# Mutating a Minibinder Against a Bacterial Synthase

The binder covered a patch of bacterial 2-C-methyl-D-erythritol 2,4-cyclodiphosphate synthase where a highly charged helix lay beside a more hydrophobic stretch of loop, strand and helix.

Target sequence: MRIGTGYDVHRLTEDRKLILGGVEIPYEKGLLGHSDADVLLHAIMDALLGAAALGDIGRHFPDTDEAYKGASSMKLLERVGELVARELYVISNIDATVIAQRPKLAPYIEEMRDNVAGALGIRKDQVNIKATTEEGLGFTGSGQGIAAQAAACLETIANYSYEPRLEQERESGGPGCASCSGCPRQSGQ

Starting binder, 65 residues: SRAMREIAEFLRLAAQTLQNLAFPLTRFVEEGEITEEEGIEKMREVAEKIEREFEKLLRRLEREQ

Predicted starting complex, target first:
Amino acid sequence: MRIGTGYDVHRLTEDRKLILGGVEIPYEKGLLGHSDADVLLHAIMDALLGAAALGDIGRHFPDTDEAYKGASSMKLLERVGELVARELYVISNIDATVIAQRPKLAPYIEEMRDNVAGALGIRKDQVNIKATTEEGLGFTGSGQGIAAQAAACLETIANYSYEPRLEQERESGGPGCASCSGCPRQSGQ
Amino acid sequence: SRAMREIAEFLRLAAQTLQNLAFPLTRFVEEGEITEEEGIEKMREVAEKIEREFEKLLRRLEREQ
Repeated sequence: MRIGTGYDVHRLTEDRKLILGGVEIPYEKGLLGHSDADVLLHAIMDALLGAAALGDIGRHFPDTDEAYKGASSMKLLERVGELVARELYVISNIDATVIAQRPKLAPYIEEMRDNVAGALGIRKDQVNIKATTEEGLGFTGSGQGIAAQAAACLETIANYSYEPRLEQERESGGPGCASCSGCPRQSGQ
Repeated sequence: SRAMREIAEFLRLAAQTLQNLAFPLTRFVEEGEITEEEGIEKMREVAEKIEREFEKLLRRLEREQ
């Protein structure tokens, strides 16, 4: 089992669309950024990449990369899904929180869940999305920005075939590794 | 048996890995991001990684008999 987390924040500004979880939400302001500024999807992507130890969104999709110029954050999420699968990871679940004072997000949560699950090819019950406020405190509570945080859990088939010889060779000081799986002759005891 | 349960769990995760890869690759081919040949090659690469991991599992289980 592997766990990763992600966090992202964008400033609210006039004359921008508000897009969260791939849903365009009616509001007087939207999120400022180079792309569609989908802060929720960015947090989810970083959680997935973090759980896979693949770095972060900025390393995989730098703003200067012509291959992804104009690509939506939903498209980048599909790409992250490919990246983690190629490393032999399976998504167990995703849990995410949008931190926004306004607008109310409850009417859009189910579509966000559908969009994320659809992009990753997983079931809707593997994706939870929730919204909360900061009780009027800080930049989110004052309506200056929206933040998102996410956690992702991955499984790997390598858990069944792992051979820990390299780590044990580094610690070559003795057989005192009491909790080490894969120790010779420790099976069945 | 525990050995047979480990094989079953490996195969479940392997199938999910292949499915989770095939889904985005299908969309990338349909959208013209990669060719069909490129998509199949990526699937083959992961299938070969899975095969190697499965052989490691089987060898471990054989040593534990």

The charged target helix carried Lys75, Glu78, Arg79, Glu82 and Arg86, while the hydrophobic stretch included Leu88, Val90, Ile157 and Tyr160. The binder laid two helices across this surface. Each mutant was made from the current lead, the best design up to that point, and compared with it. All structures and changes in binding described here were computed rather than measured.

## 1. p.Phe28Arg

The mutation p.Phe28Arg left predicted affinity essentially unchanged. In the binder's first helix, Phe28 had rested against target Glu78, Arg79 and Glu82. Arginine formed a salt bridge with Glu82 but brought like charge near Arg79, and binder Lys42 lost its own bridge to Glu82. These effects may have cancelled, and the starting design remained the lead.

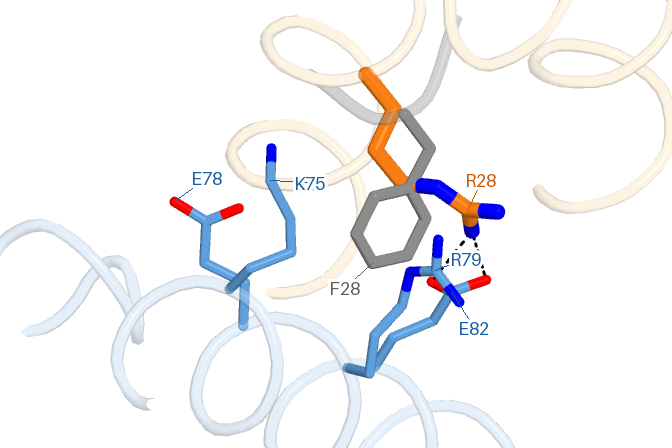
Position 28 near target Lys75, Glu78, Arg79 and Glu82, with the old phenylalanine in gray, the new arginine in orange and target residues in blue. The close-ups each come from a single predicted structure, whose polar contacts are dashed; the text goes by what most predictions agree on, which may be fewer bonds.

## 2. p.Glu31Ala/p.Glu33Pro

The mutant p.Glu31Ala/p.Glu33Pro ranked far lower and was dropped. Both glutamates, one late in the first helix and one in the following loop, had formed salt bridges with target Lys75. The mutant could not be placed reliably on the target. Lost charge pairing or a loop constrained by proline could have been responsible, but the two mutations were not separated.

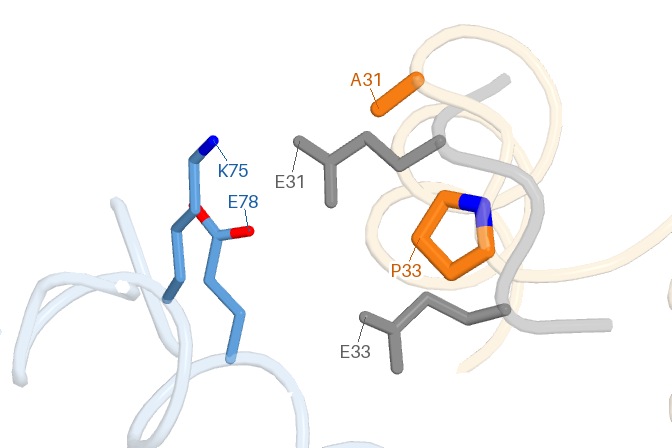
The p.Glu31Ala/p.Glu33Pro mutations with target Lys75 and Glu78.

## 3. p.Arg63Asn

With p.Arg63Asn, the modelled interaction held steady. Neither side chain made a persistent target contact from this position near the end of the second helix, so there was apparently little to lose. Arginine was retained.

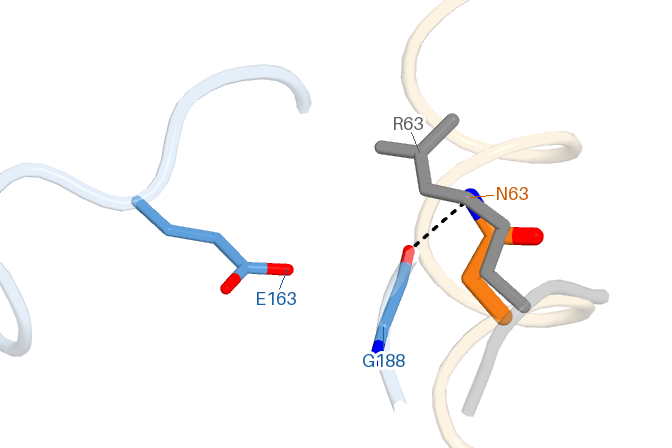
The p.Arg63Asn mutation with target Glu163 and Gly188.

## 4. p.Glu53Leu

Predicted binding was about the same after p.Glu53Leu. In the second helix, Glu53 had touched target Ile157 and hydrogen-bonded to Ser161. Leucine lay against target Ala158 and Ser161, with a backbone hydrogen bond to the latter. One set of contacts seemed to substitute for another, and the lead did not change.

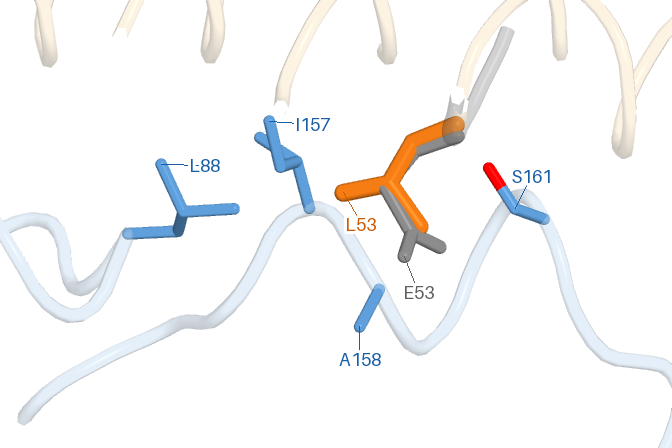
The p.Glu53Leu mutation with target Leu88, Ile157, Ala158 and Ser161.

## 5. p.Thr17Ile

The mutation p.Thr17Ile was expected to enhance affinity, and this mutant became the current lead. From the first helix, Thr17 had reached only target Leu88, whereas isoleucine also met Val90 and Ile157. Both side chains branch at the beta carbon, but isoleucine is larger and lacks the hydroxyl, which probably suited this hydrophobic cluster better.

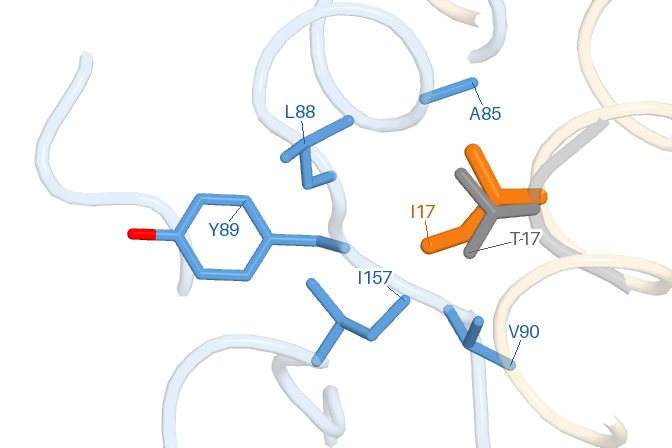
The p.Thr17Ile mutation with target Ala85, Leu88, Tyr89, Val90 and Ile157.

## 6. p.Leu21Pro

A large predicted loss followed p.Leu21Pro, which was discarded. Proline still touched target Ala85, as leucine had, but the binder shifted on the target. Proline cannot donate a backbone hydrogen bond, and it may have distorted a first helix that already contained Pro24.

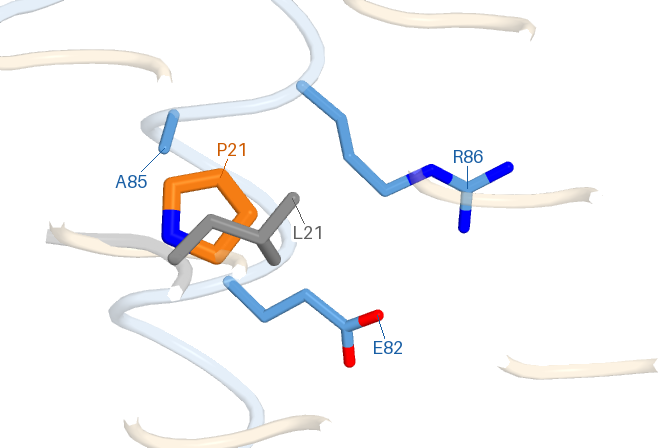
The p.Leu21Pro mutation with target Glu82, Ala85 and Arg86.

## 7. p.Arg60Ser

The mutant p.Arg60Ser ranked level with the current lead and was not kept. Arg60, in the second helix, had hydrogen-bonded to the backbone of target Tyr160. The short serine only grazed target Tyr162, and the binder changed position. The original hydrogen bond therefore appeared dispensable.

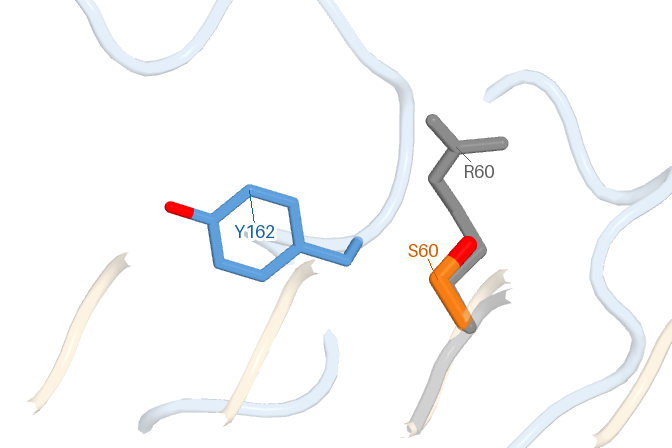
The p.Arg60Ser mutation near target Tyr162, with the old binder superimposed on the new pose.

## 8. p.Phe28Ala

The mutation p.Phe28Ala brought neither a predicted gain nor a loss. Alanine gave up the ring's contacts with target Glu78, Arg79 and Glu82. As the binder moved, however, its Ile17 reached target Ala85 and its Arg27 hydrogen-bonded to the backbone of target Gly118, perhaps compensating. Phe28 stayed, although neither replacement suggested that it was essential.

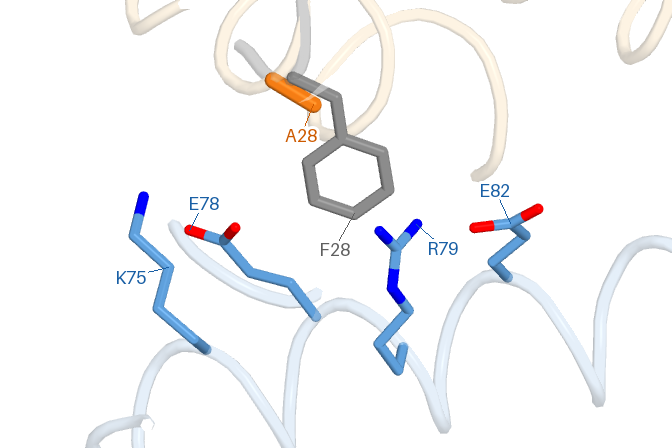
The p.Phe28Ala mutation with target Lys75, Glu78, Arg79 and Glu82.

## 9. p.Arg60Tyr

Predicted affinity hardly moved with p.Arg60Tyr, so the lead stood. Tyrosine exchanged the hydrogen bond to the target's Tyr160 backbone for contact with Pro164 and a hydrogen bond to Glu167. Binder Glu6 also bonded to target Tyr162. As with serine, rearranging contacts at this end of the interface seemed to matter little.

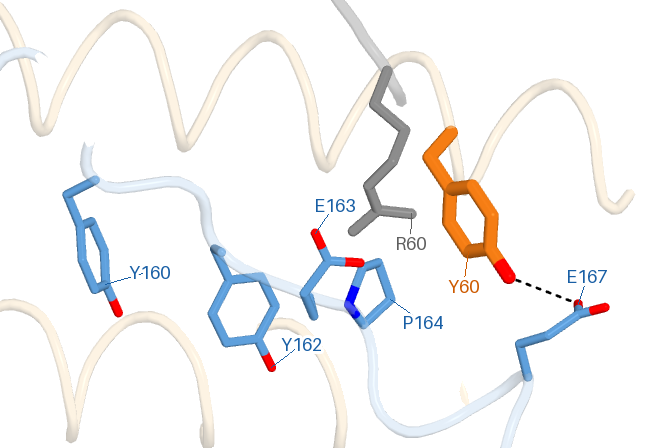
The p.Arg60Tyr mutation with target Tyr160, Tyr162, Glu163, Pro164 and Glu167.

## 10. p.Leu21Glu/p.Leu57Ile

The pair p.Leu21Glu/p.Leu57Ile was expected to reduce affinity sharply and was set aside. Leu21 had sat against target Ala85, while Leu57, in the second helix, had only brushed target Tyr160. No dependable binding arrangement emerged for the mutant. Placing a carboxylate against a nonpolar alanine was a plausible cause, but a contribution from Ile57 could not be excluded.

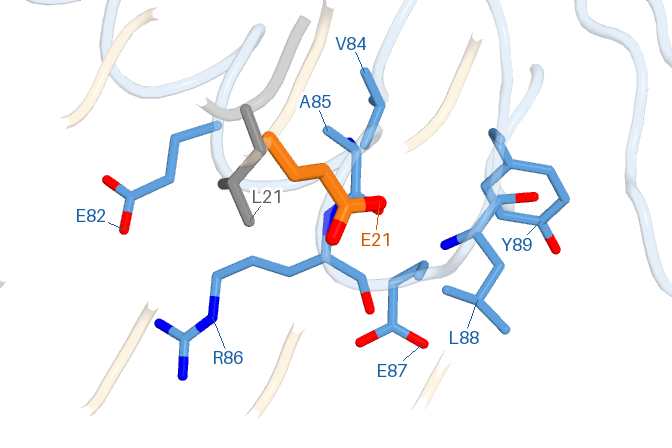
The p.Leu21Glu mutation superimposed on the earlier design's pose, with target residues including Glu82, Ala85, Arg86 and Leu88.

## 11. p.Arg27Trp

The modelled interaction got weaker with p.Arg27Trp, and arginine was retained. From the first helix, Arg27 had formed a salt bridge with target Glu78. Tryptophan leaned against target Glu78 and Ala119 but offered no complementary charge. The ring's contacts apparently did not repay the loss of the ion pair.

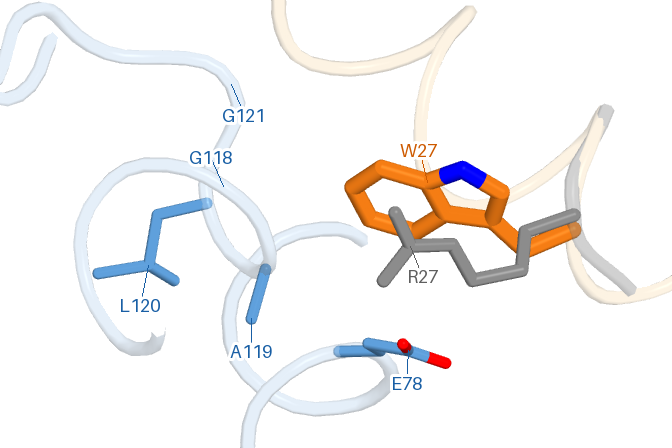
The p.Arg27Trp mutation with target Glu78, Gly118, Ala119, Leu120 and Gly121.

## 12. p.Glu33Gln

The mutation p.Glu33Gln made no appreciable difference to predicted binding and was not carried forward. The loop glutamate had formed salt bridges with target Lys75 and Arg79, whereas neutral glutamine only skimmed Lys75. Losing this charge alone was thus tolerated, which made it an unlikely sole explanation for the result of p.Glu31Ala/p.Glu33Pro.

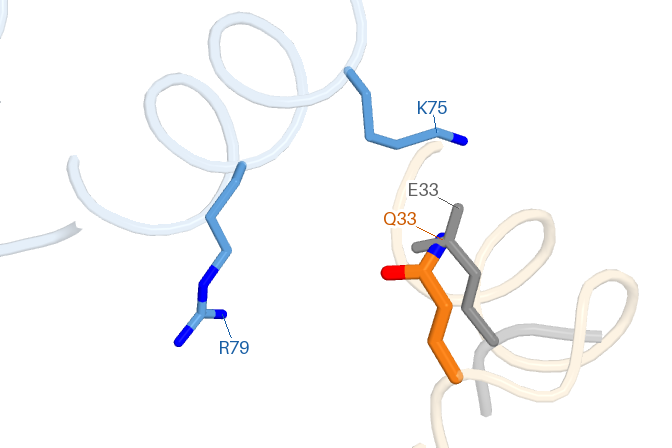
The p.Glu33Gln mutation with target Lys75 and Arg79.

## 13. p.Asn20Leu

Predicted affinity fell steeply with p.Asn20Leu, leaving the lead in place. Asn20, in the first helix, had made faint contacts with target Ala85, Leu120, Gly121 and Ile122. With leucine, the position of the binder became uncertain. The old contacts did not explain so large an effect, though a bulkier, nonpolar side chain may have fitted poorly.

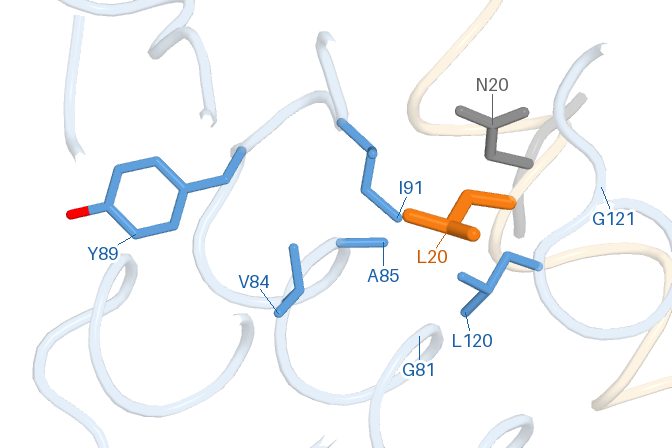
The p.Asn20Leu mutation with target residues including Gly81, Val84, Ala85, Leu120 and Gly121.

## 14. p.Asn20Ser/p.Leu25His

The mutant p.Asn20Ser/p.Leu25His ranked alongside the current lead without replacing it. Serine kept light contact with target Ala85 and Leu120. Farther along the first helix, histidine hydrogen-bonded to target Glu82, which leucine had simply touched, while binder Pro24 and Phe28 lost contact with that glutamate. The result was consistent with position 20 accepting small polar residues, although the mutations could have offset each other.

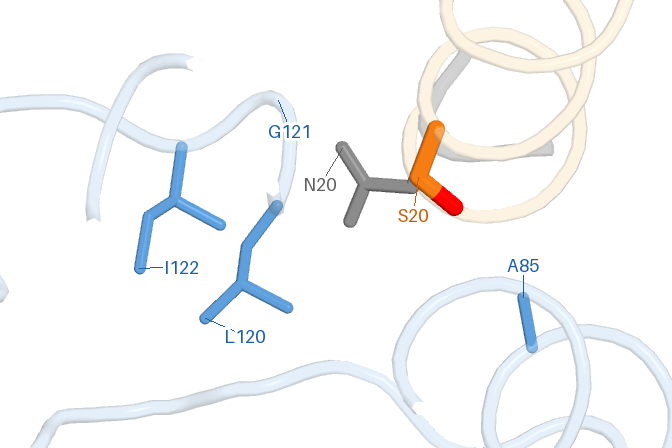
The p.Asn20Ser mutation with target Ala85, Leu120, Gly121 and Ile122.

## 15. p.Glu9Asp/p.Glu31Arg

The mutant p.Glu9Asp/p.Glu31Arg gave a predicted gain and became the current lead. Early in the first helix, aspartate preserved the contact that Glu9 had made with target Tyr160. Glu31 had paired with target Lys75 but sat near the like charge of Glu78, and arginine formed a salt bridge with Glu78 instead. Binder Arg27 also gained a hydrogen bond to the backbone of target Gly118. Turning repulsion into attraction was a reasonable explanation, but neither mutation was tested alone.

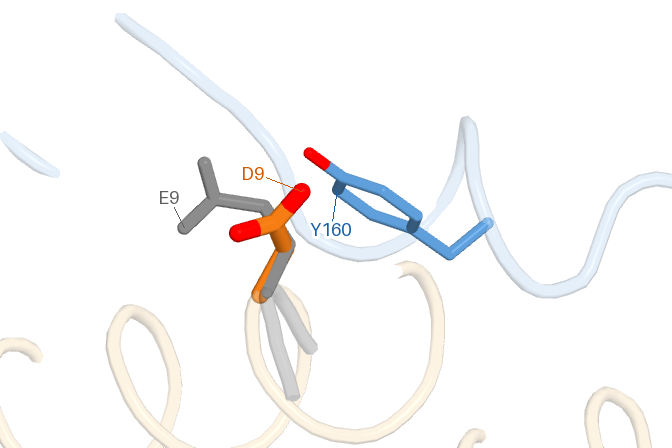
The p.Glu9Asp mutation with target Tyr160.

## 16. p.Phe10Leu

After p.Phe10Leu the design ranked much lower, so phenylalanine stayed. Phe10, in the first helix, had lain against target Ile157, and the leucine mutant had no trustworthy placement. Since leucine is also hydrophobic, the size or flat shape of the ring probably mattered, either at the interface or in supporting the binder's own fold.

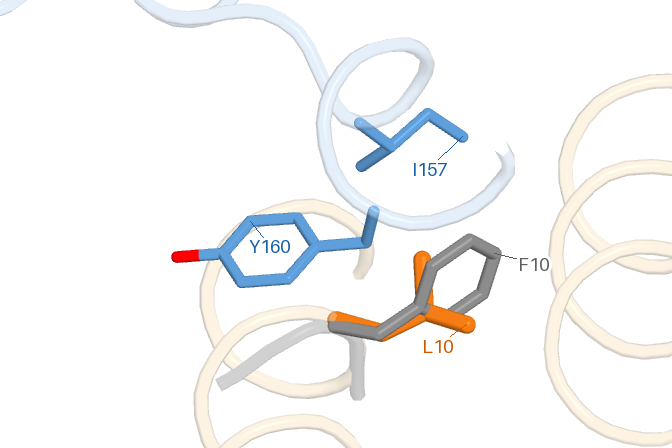
The p.Phe10Leu mutant superimposed on the earlier design's pose, with target Ile157 and Tyr160.

## 17. p.Leu21Trp

The modelled interaction became far weaker with p.Leu21Trp, which was not adopted. Tryptophan touched target Glu82, Ala85 and Arg86, just as leucine did in the current lead. However, binder Leu13, Leu25 and Val46 lost contact with target Glu155, Glu82 and Arg86, respectively. The large ring may have propped the surfaces apart. Together with the proline and glutamate mutants, this suggested a site suited to a medium-sized, helix-compatible hydrophobic residue.

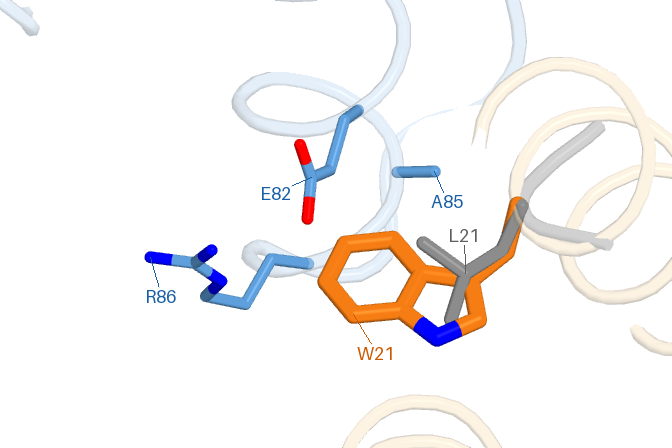
The p.Leu21Trp mutation with target Glu82, Ala85 and Arg86.

## 18. p.Pro24Phe

Predicted affinity rose sharply with p.Pro24Phe, and the mutation was kept. Proline had touched only target Glu82, whereas phenylalanine reached Glu78, Gly81, Glu82 and Leu120. Binder Phe28 and Ile50 also gained contacts with target Arg79 and Leu88, respectively, while binder Leu21 lost its contact with Glu82. Because glycine has no side chain, target Gly81 probably left room for the ring. Removing a proline may also have made the first helix more regular.

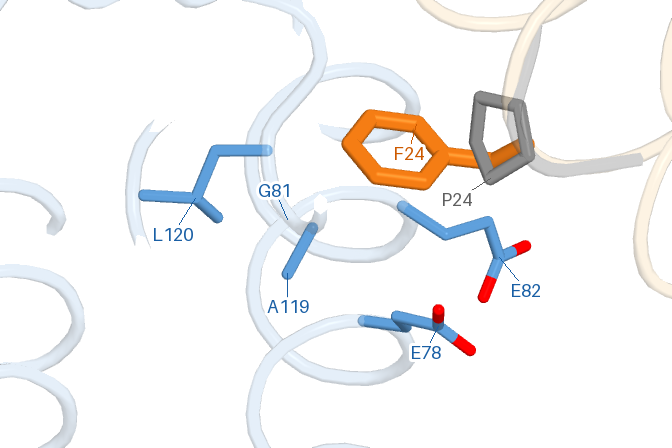
The p.Pro24Phe mutation with target Glu78, Gly81, Glu82, Ala119 and Leu120, with the old binder superimposed on the new pose.

## The resulting design

The best design overall carried p.Glu9Asp/p.Thr17Ile/p.Pro24Phe/p.Glu31Arg. It ranked far higher than the starting binder, and its interface was predicted with confidence.

Final binder: SRAMREIADFLRLAAQILQNLAFFLTRFVERGEITEEEGIEKMREVAEKIEREFEKLLRRLEREQ

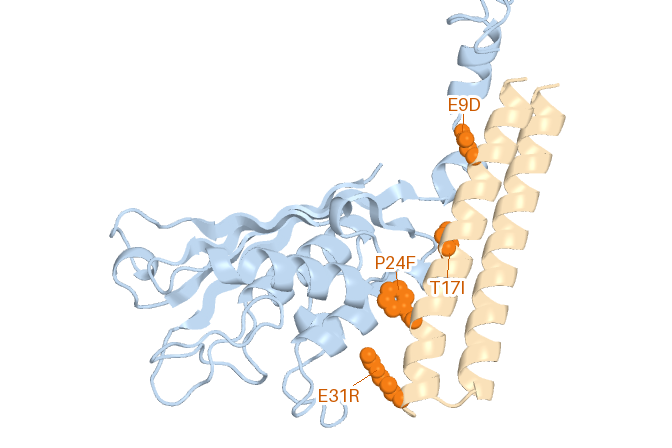
The final complex, with the target in pale blue, the binder in pale orange and side chains that differ from the start as orange spheres.

## What the predictions favored

The predictions favored fitted hydrophobic side chains along the binder's first helix: Phe10 against target Ile157 and Tyr160, Ile17 against target Leu88, Val90 and Ile157, Leu21 over target Ala85, and Phe24 beside target Gly81 and Leu120. They also favored positive charge facing target Glu78, supplied by binder Arg27 and, on less direct evidence, Arg31. Binder positions 28, 53, 60 and 63 tolerated the replacements tried, and position 33 tolerated glutamine.

The choices to avoid in the binder were leucine at 10 or 20, proline or tryptophan at 21, proline at 24 and tryptophan at 27. Glutamate at 21 and the combination of Ala31 with Pro33 were also suspect, though seen only in double mutants. In these models, extra bulk helped only where the target appeared to have room for it.